# Designing a nanobody against an archaeal prenyltransferase-domain protein

The target is the prenyltransferase alpha-alpha toroid domain-containing protein from a Candidatus Bathyarchaeota archaeon.

Target sequence: MLLKETLDYVRACEKPYGGFTVVPNTSTPYMEHVYYGVSTLNLLGGRLKYPNQTTELVLKCQNANSGFARSDVGISTFEDTFYAVSILKTIEERWLFA

Starting nanobody, numbered sequentially: QVQLVESGGGSVQAGGSLRLSCVASGDTSGISLLGWFRQAPGKEREGVAALSRFLGSLYYADSVKGRFTVSLDNAKNTVYLQMNSLKPEDTALYYCAAWEYILAARGSRSGIQYWGQGTQVTVSA

The two are predicted to dock like this:
């Protein structure tokens, strides 16, 4: 089925050190790709393999001004802050309601 | 290590109220979520309510929204569940639970979960 194969593709982008990459064979997760990976899994009824590692990755991207960047060496932006909060909230809800 | 001890359970008639308490002890600095689960006989354990210390968010099961309130007293390291308008279907063993992530500088987090032993709530018709 196409949707099962889509789920398998998204899971191939999930990394054991946390996050998702834009394609399976690259190594650096950026906040927007993590957000789309988490969101796609959630829509398809899939579960993160590495929710704790993804939480840690997202938290490393938070700057002193409390906003989030696309990586651990970027500036805070409203887009990356929205992505980060959405990711963390999804992970928390799965703990209580999974 | 974190220890969770629940109290406040008991028997009450339908429409009544109870307040559950869960005292957390030990090194609680890494606890990001504190909450309540329940298990009725013959049923799976289900989430009831939780508080995110990390996001400040409150989470409630649909079956308890508007009737139950979760809150935290930071000074006492105590999470409460105020249960109003209780129904017989709320009868269950209620567990306090906590999810910990440990913020070491750039270290990995293990996702440690802690559970209390439970406190019984019985609601008679």
């Amino acid at each position: 089925m196409l949707l099962k194969e889509t789920l398998d593709y998204v899971r191939a982008c999930e990394k054991p050190y946390g996050g998702f990459t834009v394609v399976p064979n690259t190594s650096t997760p950026y906040m927007e790709h993590v957000y789309y990976g988490v969101s796609t899994l959630n829509l398809l009824g899939g579960r993160l393999k590495y929710p704790n590692q993804t939480t840690e990755l997202v938290l490393k991207c938070q700057n002193a001004n409390s906003g989030f960047a696309r990586s651990d060496v970027g500036i805070s932006t409203f887009e990356d802050t929205f992505y980060a909060v959405s990711i963390l909230k999804t992970i928390e809800e799965r703990w209580l309601f999974a | 290590q974190v220890q969770l001890v629940e109290s406040g359970g008991g028997s009450v008639q339908a429409g009544g109220s109870l307040r559950l308490s869960c005292v957390a002890s030990g090194d609680t600095s890494g606890i990001s979520l504190l909450g309540w689960f329940r298990q009725a006989p013959g049923k799976e354990r289900e989430g009831v309510a939780a508080l995110s210390r990390f996001l400040g968010s409150l989470y409630y099961a649909d079956s308890v929204k508007g009737r139950f309130t979760v809150s935290l007293d930071n000074a006492k390291n105590t999470v409460y569940l105020q249960m109003n308008s209780l129904k017989p279907e709320d009868t269950a063993l209620y567990y306090c639970a906590a999810w910990e992530y440990i913020l070491a500088a750039r270290g990995s987090r293990s996702g440690i979960q802690y559970w209390g032993q439970g406190t019984q709530v019985t609601v008679s018709a």

All structures and binding changes described here are computational predictions, not experimental observations.

## Design 1: L33S and G35K

Together, L33S and G35K in CDR1 are expected to reduce affinity sharply. In the starting baseline, the binder's L33 rests against target E92 and W95, while G35 only grazes W95. The mutant has no reliable pose, so its contacts are unknown. Serine offers less nonpolar surface and lysine needs far more room than glycine, so either could disturb the fit around the tryptophan.

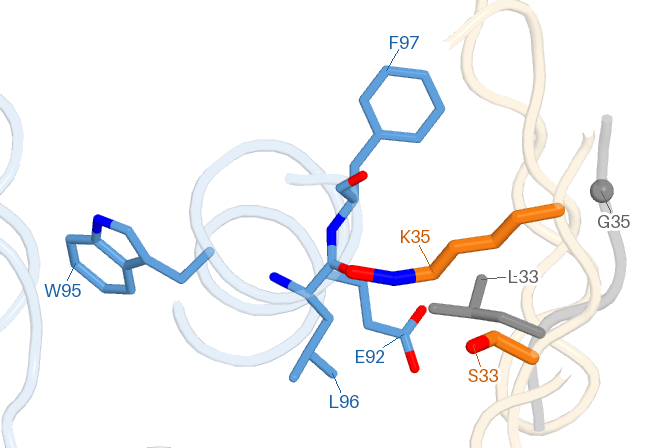
L33S and G35K near target E92, W95, L96 and F97, with old side chains in gray, new ones in orange and target residues in blue. In every panel, a dashed line is a polar contact in that particular model; some don't hold up in repeat predictions, and the text doesn't count them.

## Design 2: W99Y

W99Y in CDR3 is expected to enhance affinity. The tryptophan lies against target N52, I91 and W95, whereas the tyrosine keeps only W95. Nearby, the binder's Y101 and L103 now reach target E56, and Y101 hydrogen bonds to its backbone. The smaller ring may let the loop settle better, outweighing its own lost contacts. This design becomes the baseline.

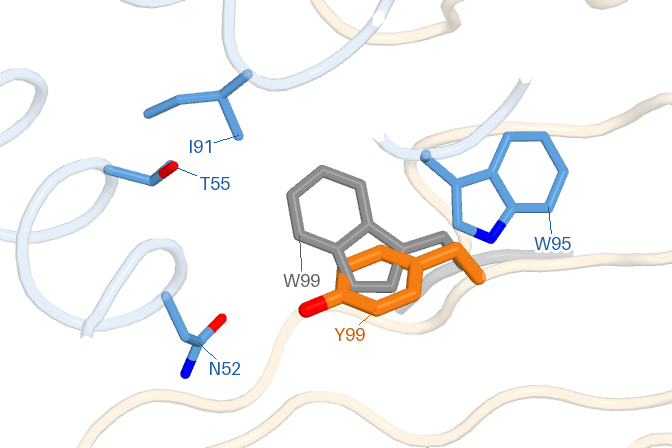
W99Y beside target N52, T55, I91 and W95.

## Design 3: L33P and L55F

Combining L33P in CDR1 with L55F in CDR2 is expected to reduce affinity. Proline retains the contacts with target E92 and W95, and the binder's S32 gains a hydrogen bond to E92. Phenylalanine stays on target K89 and E92 but trades L88 for V85.

Elsewhere, the binder's F54 leaves target L59, and Y101 loses both its packing and its hydrogen bond at target E56. These losses may outweigh the gain, though neither mutation can be singled out. The baseline stays.

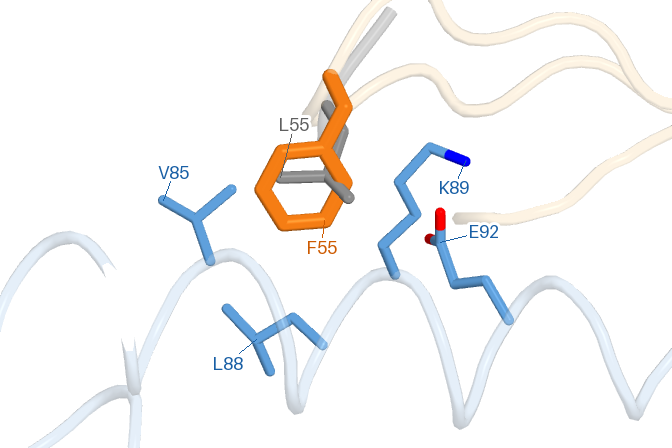
L55F among target V85, L88, K89 and E92.

## Design 4: L33P and F54N

With L33P and the CDR2 mutation F54N, the model expects enhanced affinity. Proline again sits on target E92 and W95, and asparagine touches target L59 as phenylalanine did. The binder's Y59 gains packing on target L96 and F97. Against this, binder A50 loses target W95, L55 loses E92, and Y101 loses its backbone bond to E56.

The hydrogen bond from binder S32 to target E92 appears in both proline designs, suggesting that the rigid ring helps position its neighbor. The benefit still cannot be divided between the mutations. Both join W99Y in the baseline.

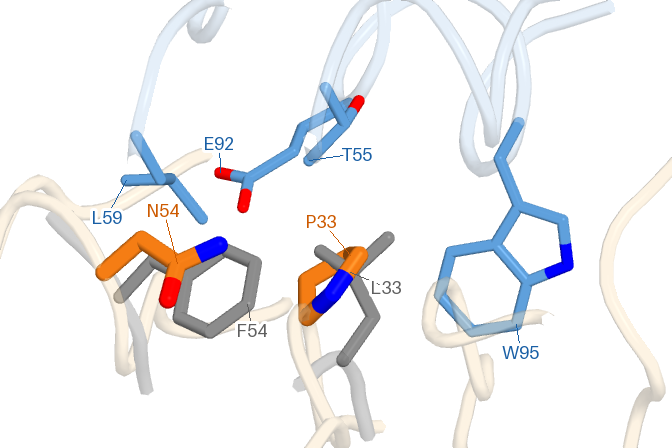
F54N and L33P with target T55, L59, E92 and W95.

## Design 5: S32T and L55Y

A large reduction in affinity is expected from S32T with L55Y. In the baseline, binder S32 bonds to target E92, and L55 nestles against V85, L88 and K89. No dependable pose emerges for the mutant. Threonine's extra methyl could hinder the hydrogen bond, or tyrosine's hydroxyl could suit the largely nonpolar patch poorly. Neither is kept.

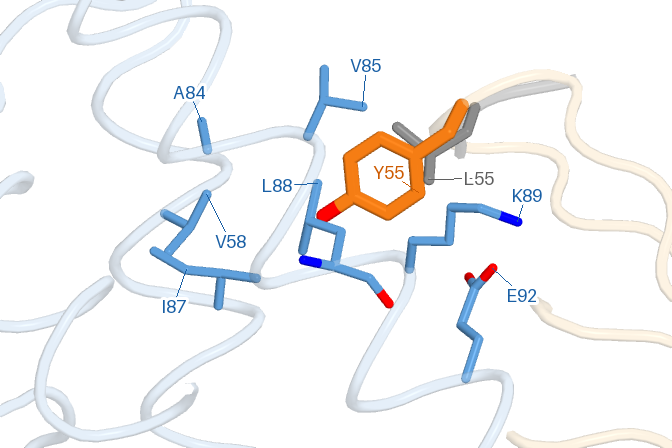
L55Y overlaid on the earlier design's pose, near target V85, L88, K89 and E92.

## Design 6: L55F

On its own, L55F is expected to reduce affinity. The ring keeps leucine's contacts with target V85, L88 and K89 and adds E92, but the pose shifts. Binder Y59 loses its packing and hydrogen bond at E92, while N54 leaves target L59 and bonds to E92 instead. Binder A50 regains target W95.

In this background, the larger side chain seems to gain contact at its neighbors' expense. The baseline is unchanged.

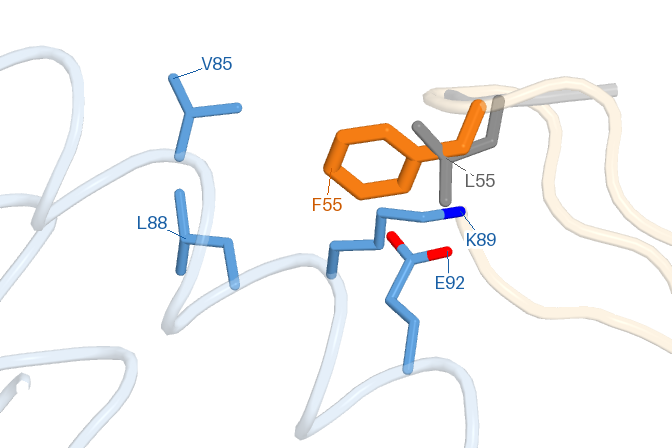
L55F with target V85, L88, K89 and E92, the old binder overlaid on the new pose.

## Design 7: S32Y and Y99G

S32Y paired with Y99G is expected to reduce affinity greatly, and the binder cannot be placed with confidence. In the baseline, S32 bonds to target E92, while Y99 packs against target W95 and N52 and hydrogen bonds to the latter. Tyrosine may be too long to replace the serine, and glycine removes an aromatic contact while loosening CDR3. Both are discarded.

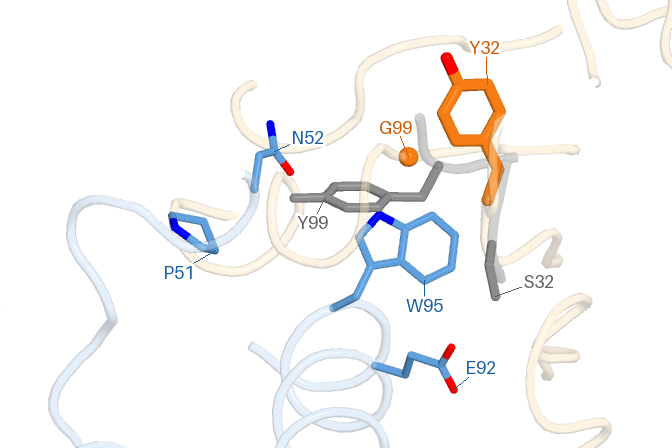
Y99G and S32Y near target P51, N52, E92 and W95.

## Design 8: S52N and Y99G

For S52N in CDR2 with Y99G, the expectation is again a steep reduction in affinity. The binder's S52 normally bonds to target E92, and asparagine could do so only with a different geometry. Glycine cannot supply Y99's contacts with target N52 and W95.

As in design 7, the pose is unresolved. The shared Y99G is a plausible cause, but it is never tested alone. The baseline holds.

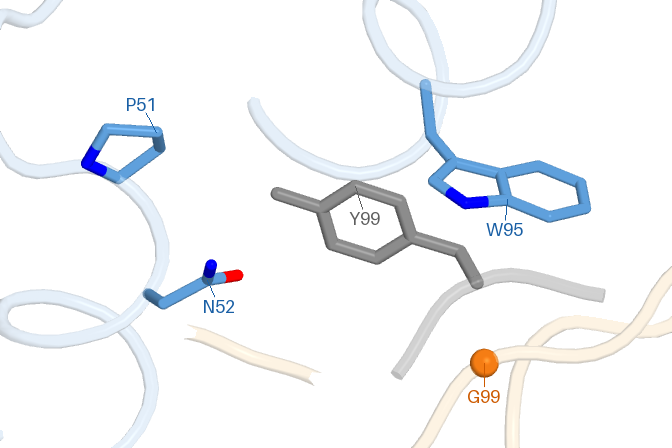
Y99G beside target P51, N52 and W95.

## Design 9: P33L and S52R

Reverting with P33L while adding S52R is expected to reduce affinity severely. The baseline's P33 lies on target E92 and W95, and S52 bonds to E92. The mutant yields no trustworthy pose.

Leucine is accommodated in the starting design, so suspicion falls more on arginine. Its charge complements glutamate, but it may not fit where a short serine reaches. Neither mutation is retained.

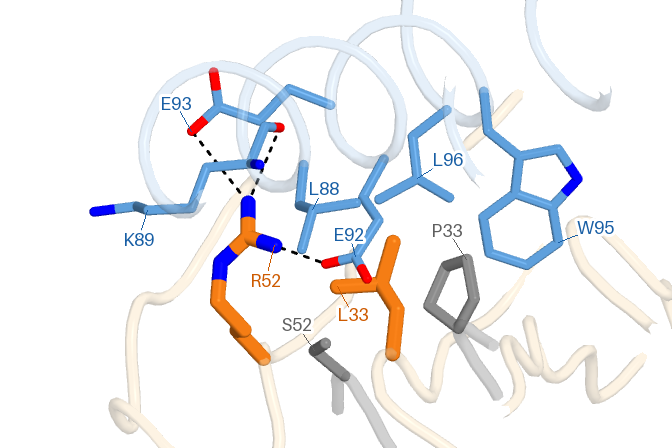
P33L and S52R near target K89, E92, E93 and W95.

## Design 10: Y59I

Y59I in CDR2 is expected to leave affinity about the same. Tyrosine spans target K89, E92, E93, L96 and F97 and hydrogen bonds to E92. Isoleucine gives up K89 and the bond but keeps the other packing. Binder N54 now bonds to E92, perhaps compensating, while Q113 loses contact with target W95.

The aromatic ring therefore appears dispensable. With no clear gain, the baseline keeps Y59.

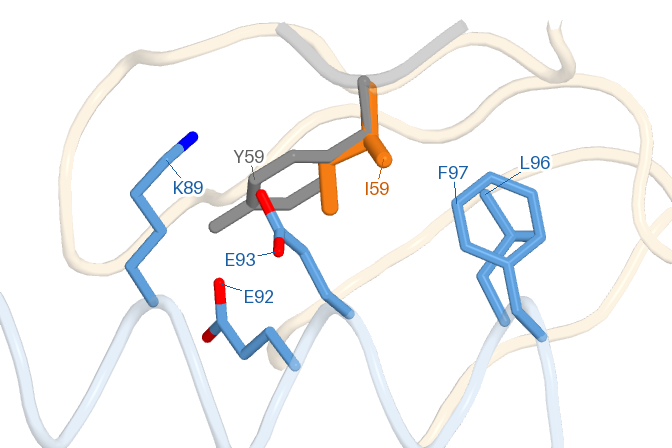
Y59I against target K89, E92, E93, L96 and F97.

## Design 11: Y59V

Y59V is expected to reduce affinity sharply. Valine touches target E93, L96 and F97 but loses K89 and all contact with E92. Binder N54 again bonds to E92, A50 gains target W95, and L103 leaves target N52.

Valine is one carbon smaller than isoleucine and may fill the site too loosely, although the contacts do not fully explain so large a difference. It is not adopted.

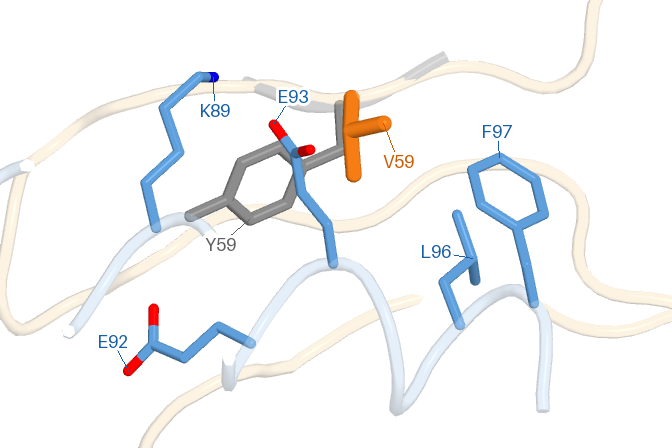
Y59V against target K89, E92, E93, L96 and F97.

## Design 12: Y99W and Y101R

Two CDR3 mutations, Y99W and Y101R, are together expected to reduce affinity. Tryptophan adds target P51 and I91 to the packing on N52 and W95, but loses tyrosine's hydrogen bond to N52. Arginine keeps the contacts with target T55 and L59 and forms a salt bridge with E56. Binder Y59 loses target L96, and L103 loses Q53.

The result agrees with design 2's preference for tyrosine at 99, so arginine's own effect remains unclear. Extra packing and a salt bridge do not guarantee a gain, and the baseline stands.

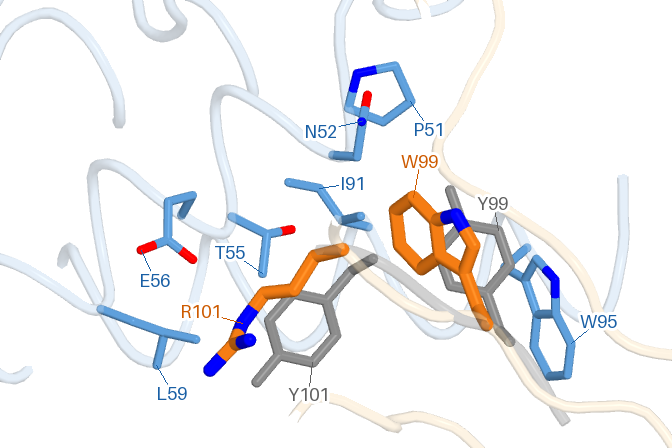
Y99W and Y101R with target N52, T55, E56, L59, I91 and W95.

## Design 13: L55Y and Y101D

Affinity is expected to be much reduced by L55Y with Y101D. Tyrosine at 55 keeps target L88 and K89 and exchanges V85 for E92. Aspartate makes no lasting contact, whereas Y101 covers target T55 and L59. Binder S57 gains a hydrogen bond to K89, but N54 loses target L59 and Y59 loses L96 and F97.

A short acid probably suits neither the leucine surface nor nearby target E56. L55Y also features in design 5 and may share the blame. Both mutations are dropped.

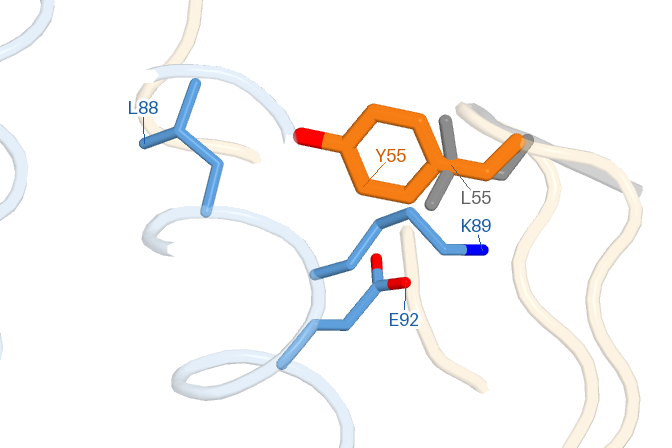
L55Y with target L88, K89 and E92, the old binder overlaid on the new pose.

## Design 14: A98F and R109M

A98F and R109M in CDR3 are expected to reduce affinity markedly, leaving no credible pose. Binder A98 only brushes target W95, and R109 only brushes N52 and Q53, so lost contacts explain little. A bulky ring at the loop's base, or the removal of a charge, might reshape CDR3. The baseline remains.

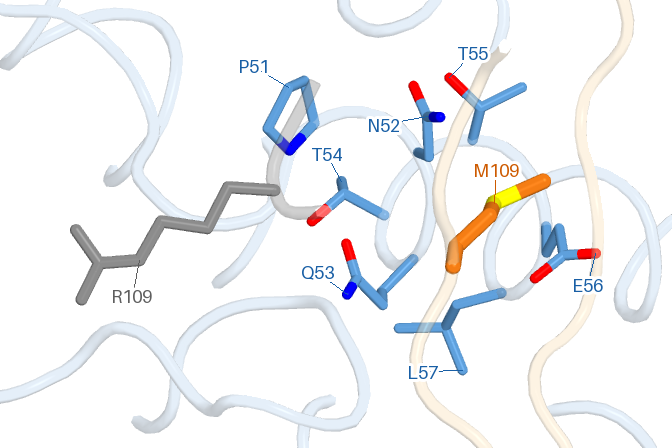
R109M overlaid on the earlier design's pose, near target N52, Q53 and E56.

## Design 15: A50M and I102H

The model expects greatly reduced affinity from A50M in CDR2 with I102H in CDR3. Binder A50 sits against target L96, while I102 makes only glancing contact with E56. The mutant's placement is too uncertain to interpret. Methionine may overfill a space that suits alanine, though histidine could also disturb its loop. Neither is carried forward.

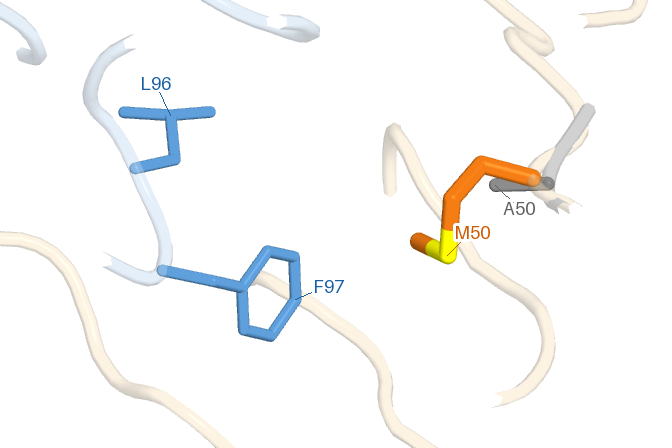
A50M beside target L96 and F97.

## Design 16: L55F and Y59I

Together, L55F and Y59I are expected to enhance affinity. The pose shifts, and F55 adds target E92 to leucine's contacts with V85, L88 and K89. I59 keeps target E93, L96 and F97 while giving up K89 and E92. Binder N54 bonds to E92, S57 bonds to E93, and A50 gains W95. N54 loses target L59, and L103 loses N52 and Q53.

On the same baseline, L55F alone is unfavorable and Y59I alone is neutral, so the gain depends on the pair. Both F55 and Y59 can occupy the surface around target K89 and E92, and the smaller isoleucine may leave phenylalanine room to settle. Both mutations are kept.

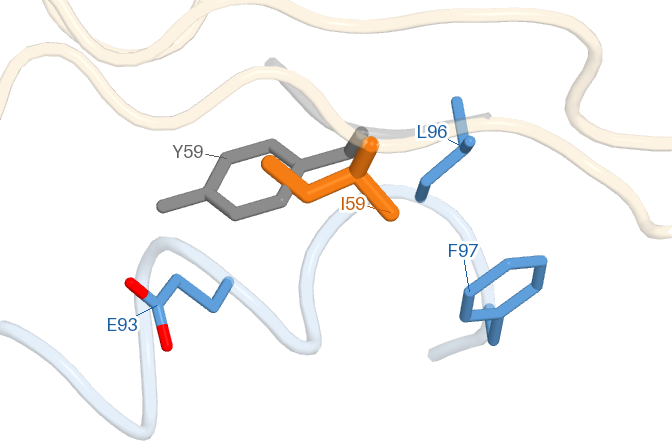
Y59I with target E93, L96 and F97, the old binder overlaid on the new pose.

## The best design

Design 16 is the best overall, carrying L33P, F54N, L55F, Y59I and W99Y. It is expected to enhance affinity greatly over the start, although its modelled interface is only moderately confident.

Final sequence: QVQLVESGGGSVQAGGSLRLSCVASGDTSGISPLGWFRQAPGKEREGVAALSRNFGSLIYADSVKGRFTVSLDNAKNTVYLQMNSLKPEDTALYYCAAYEYILAARGSRSGIQYWGQGTQVTVSA

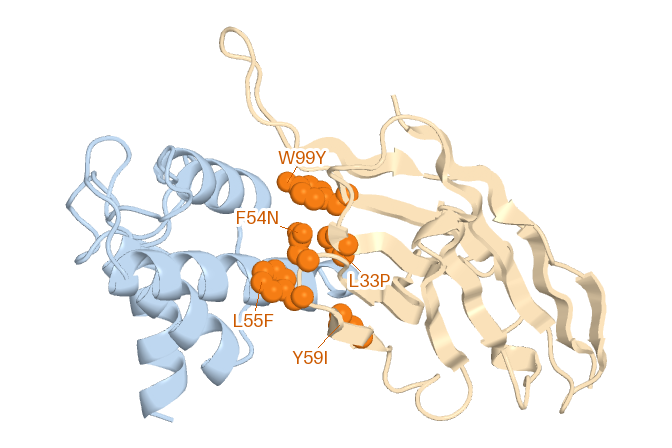
The final complex, with the target in pale blue, the binder in pale orange and side chains that differ from the start as orange spheres.

## What this target wants from a binder

The predictions favor nonpolar cover for the helical surface around target W95, L96 and F97. Binder P33, F37, A50, I59, A97 and Y99 provide it, with Q113 adding a hydrogen bond to W95. Tyrosine is preferred to tryptophan at 99. Phenylalanine at 55 covers target V85, L88 and K89, but is favored only alongside isoleucine at 59.

Target E92 is the polar hub, accepting hydrogen bonds from binder S32, S52, N54 and Y101, while S57 bonds to neighboring E93. Small, neutral donors appear to suit positions 32, 52 and 54. Position 101 seems to need a side chain large enough to reach target T55 and L59, with binder L103 also covering L59.

The predictions argue against valine at binder position 59. More tentatively, because these mutations come only in pairs, they disfavor added bulk at 32, 35, 50, 52 and 98, tyrosine at 55, glycine at 99 and aspartate at 101. Overall, they favor side chains that fit well together over those that make the most contacts individually.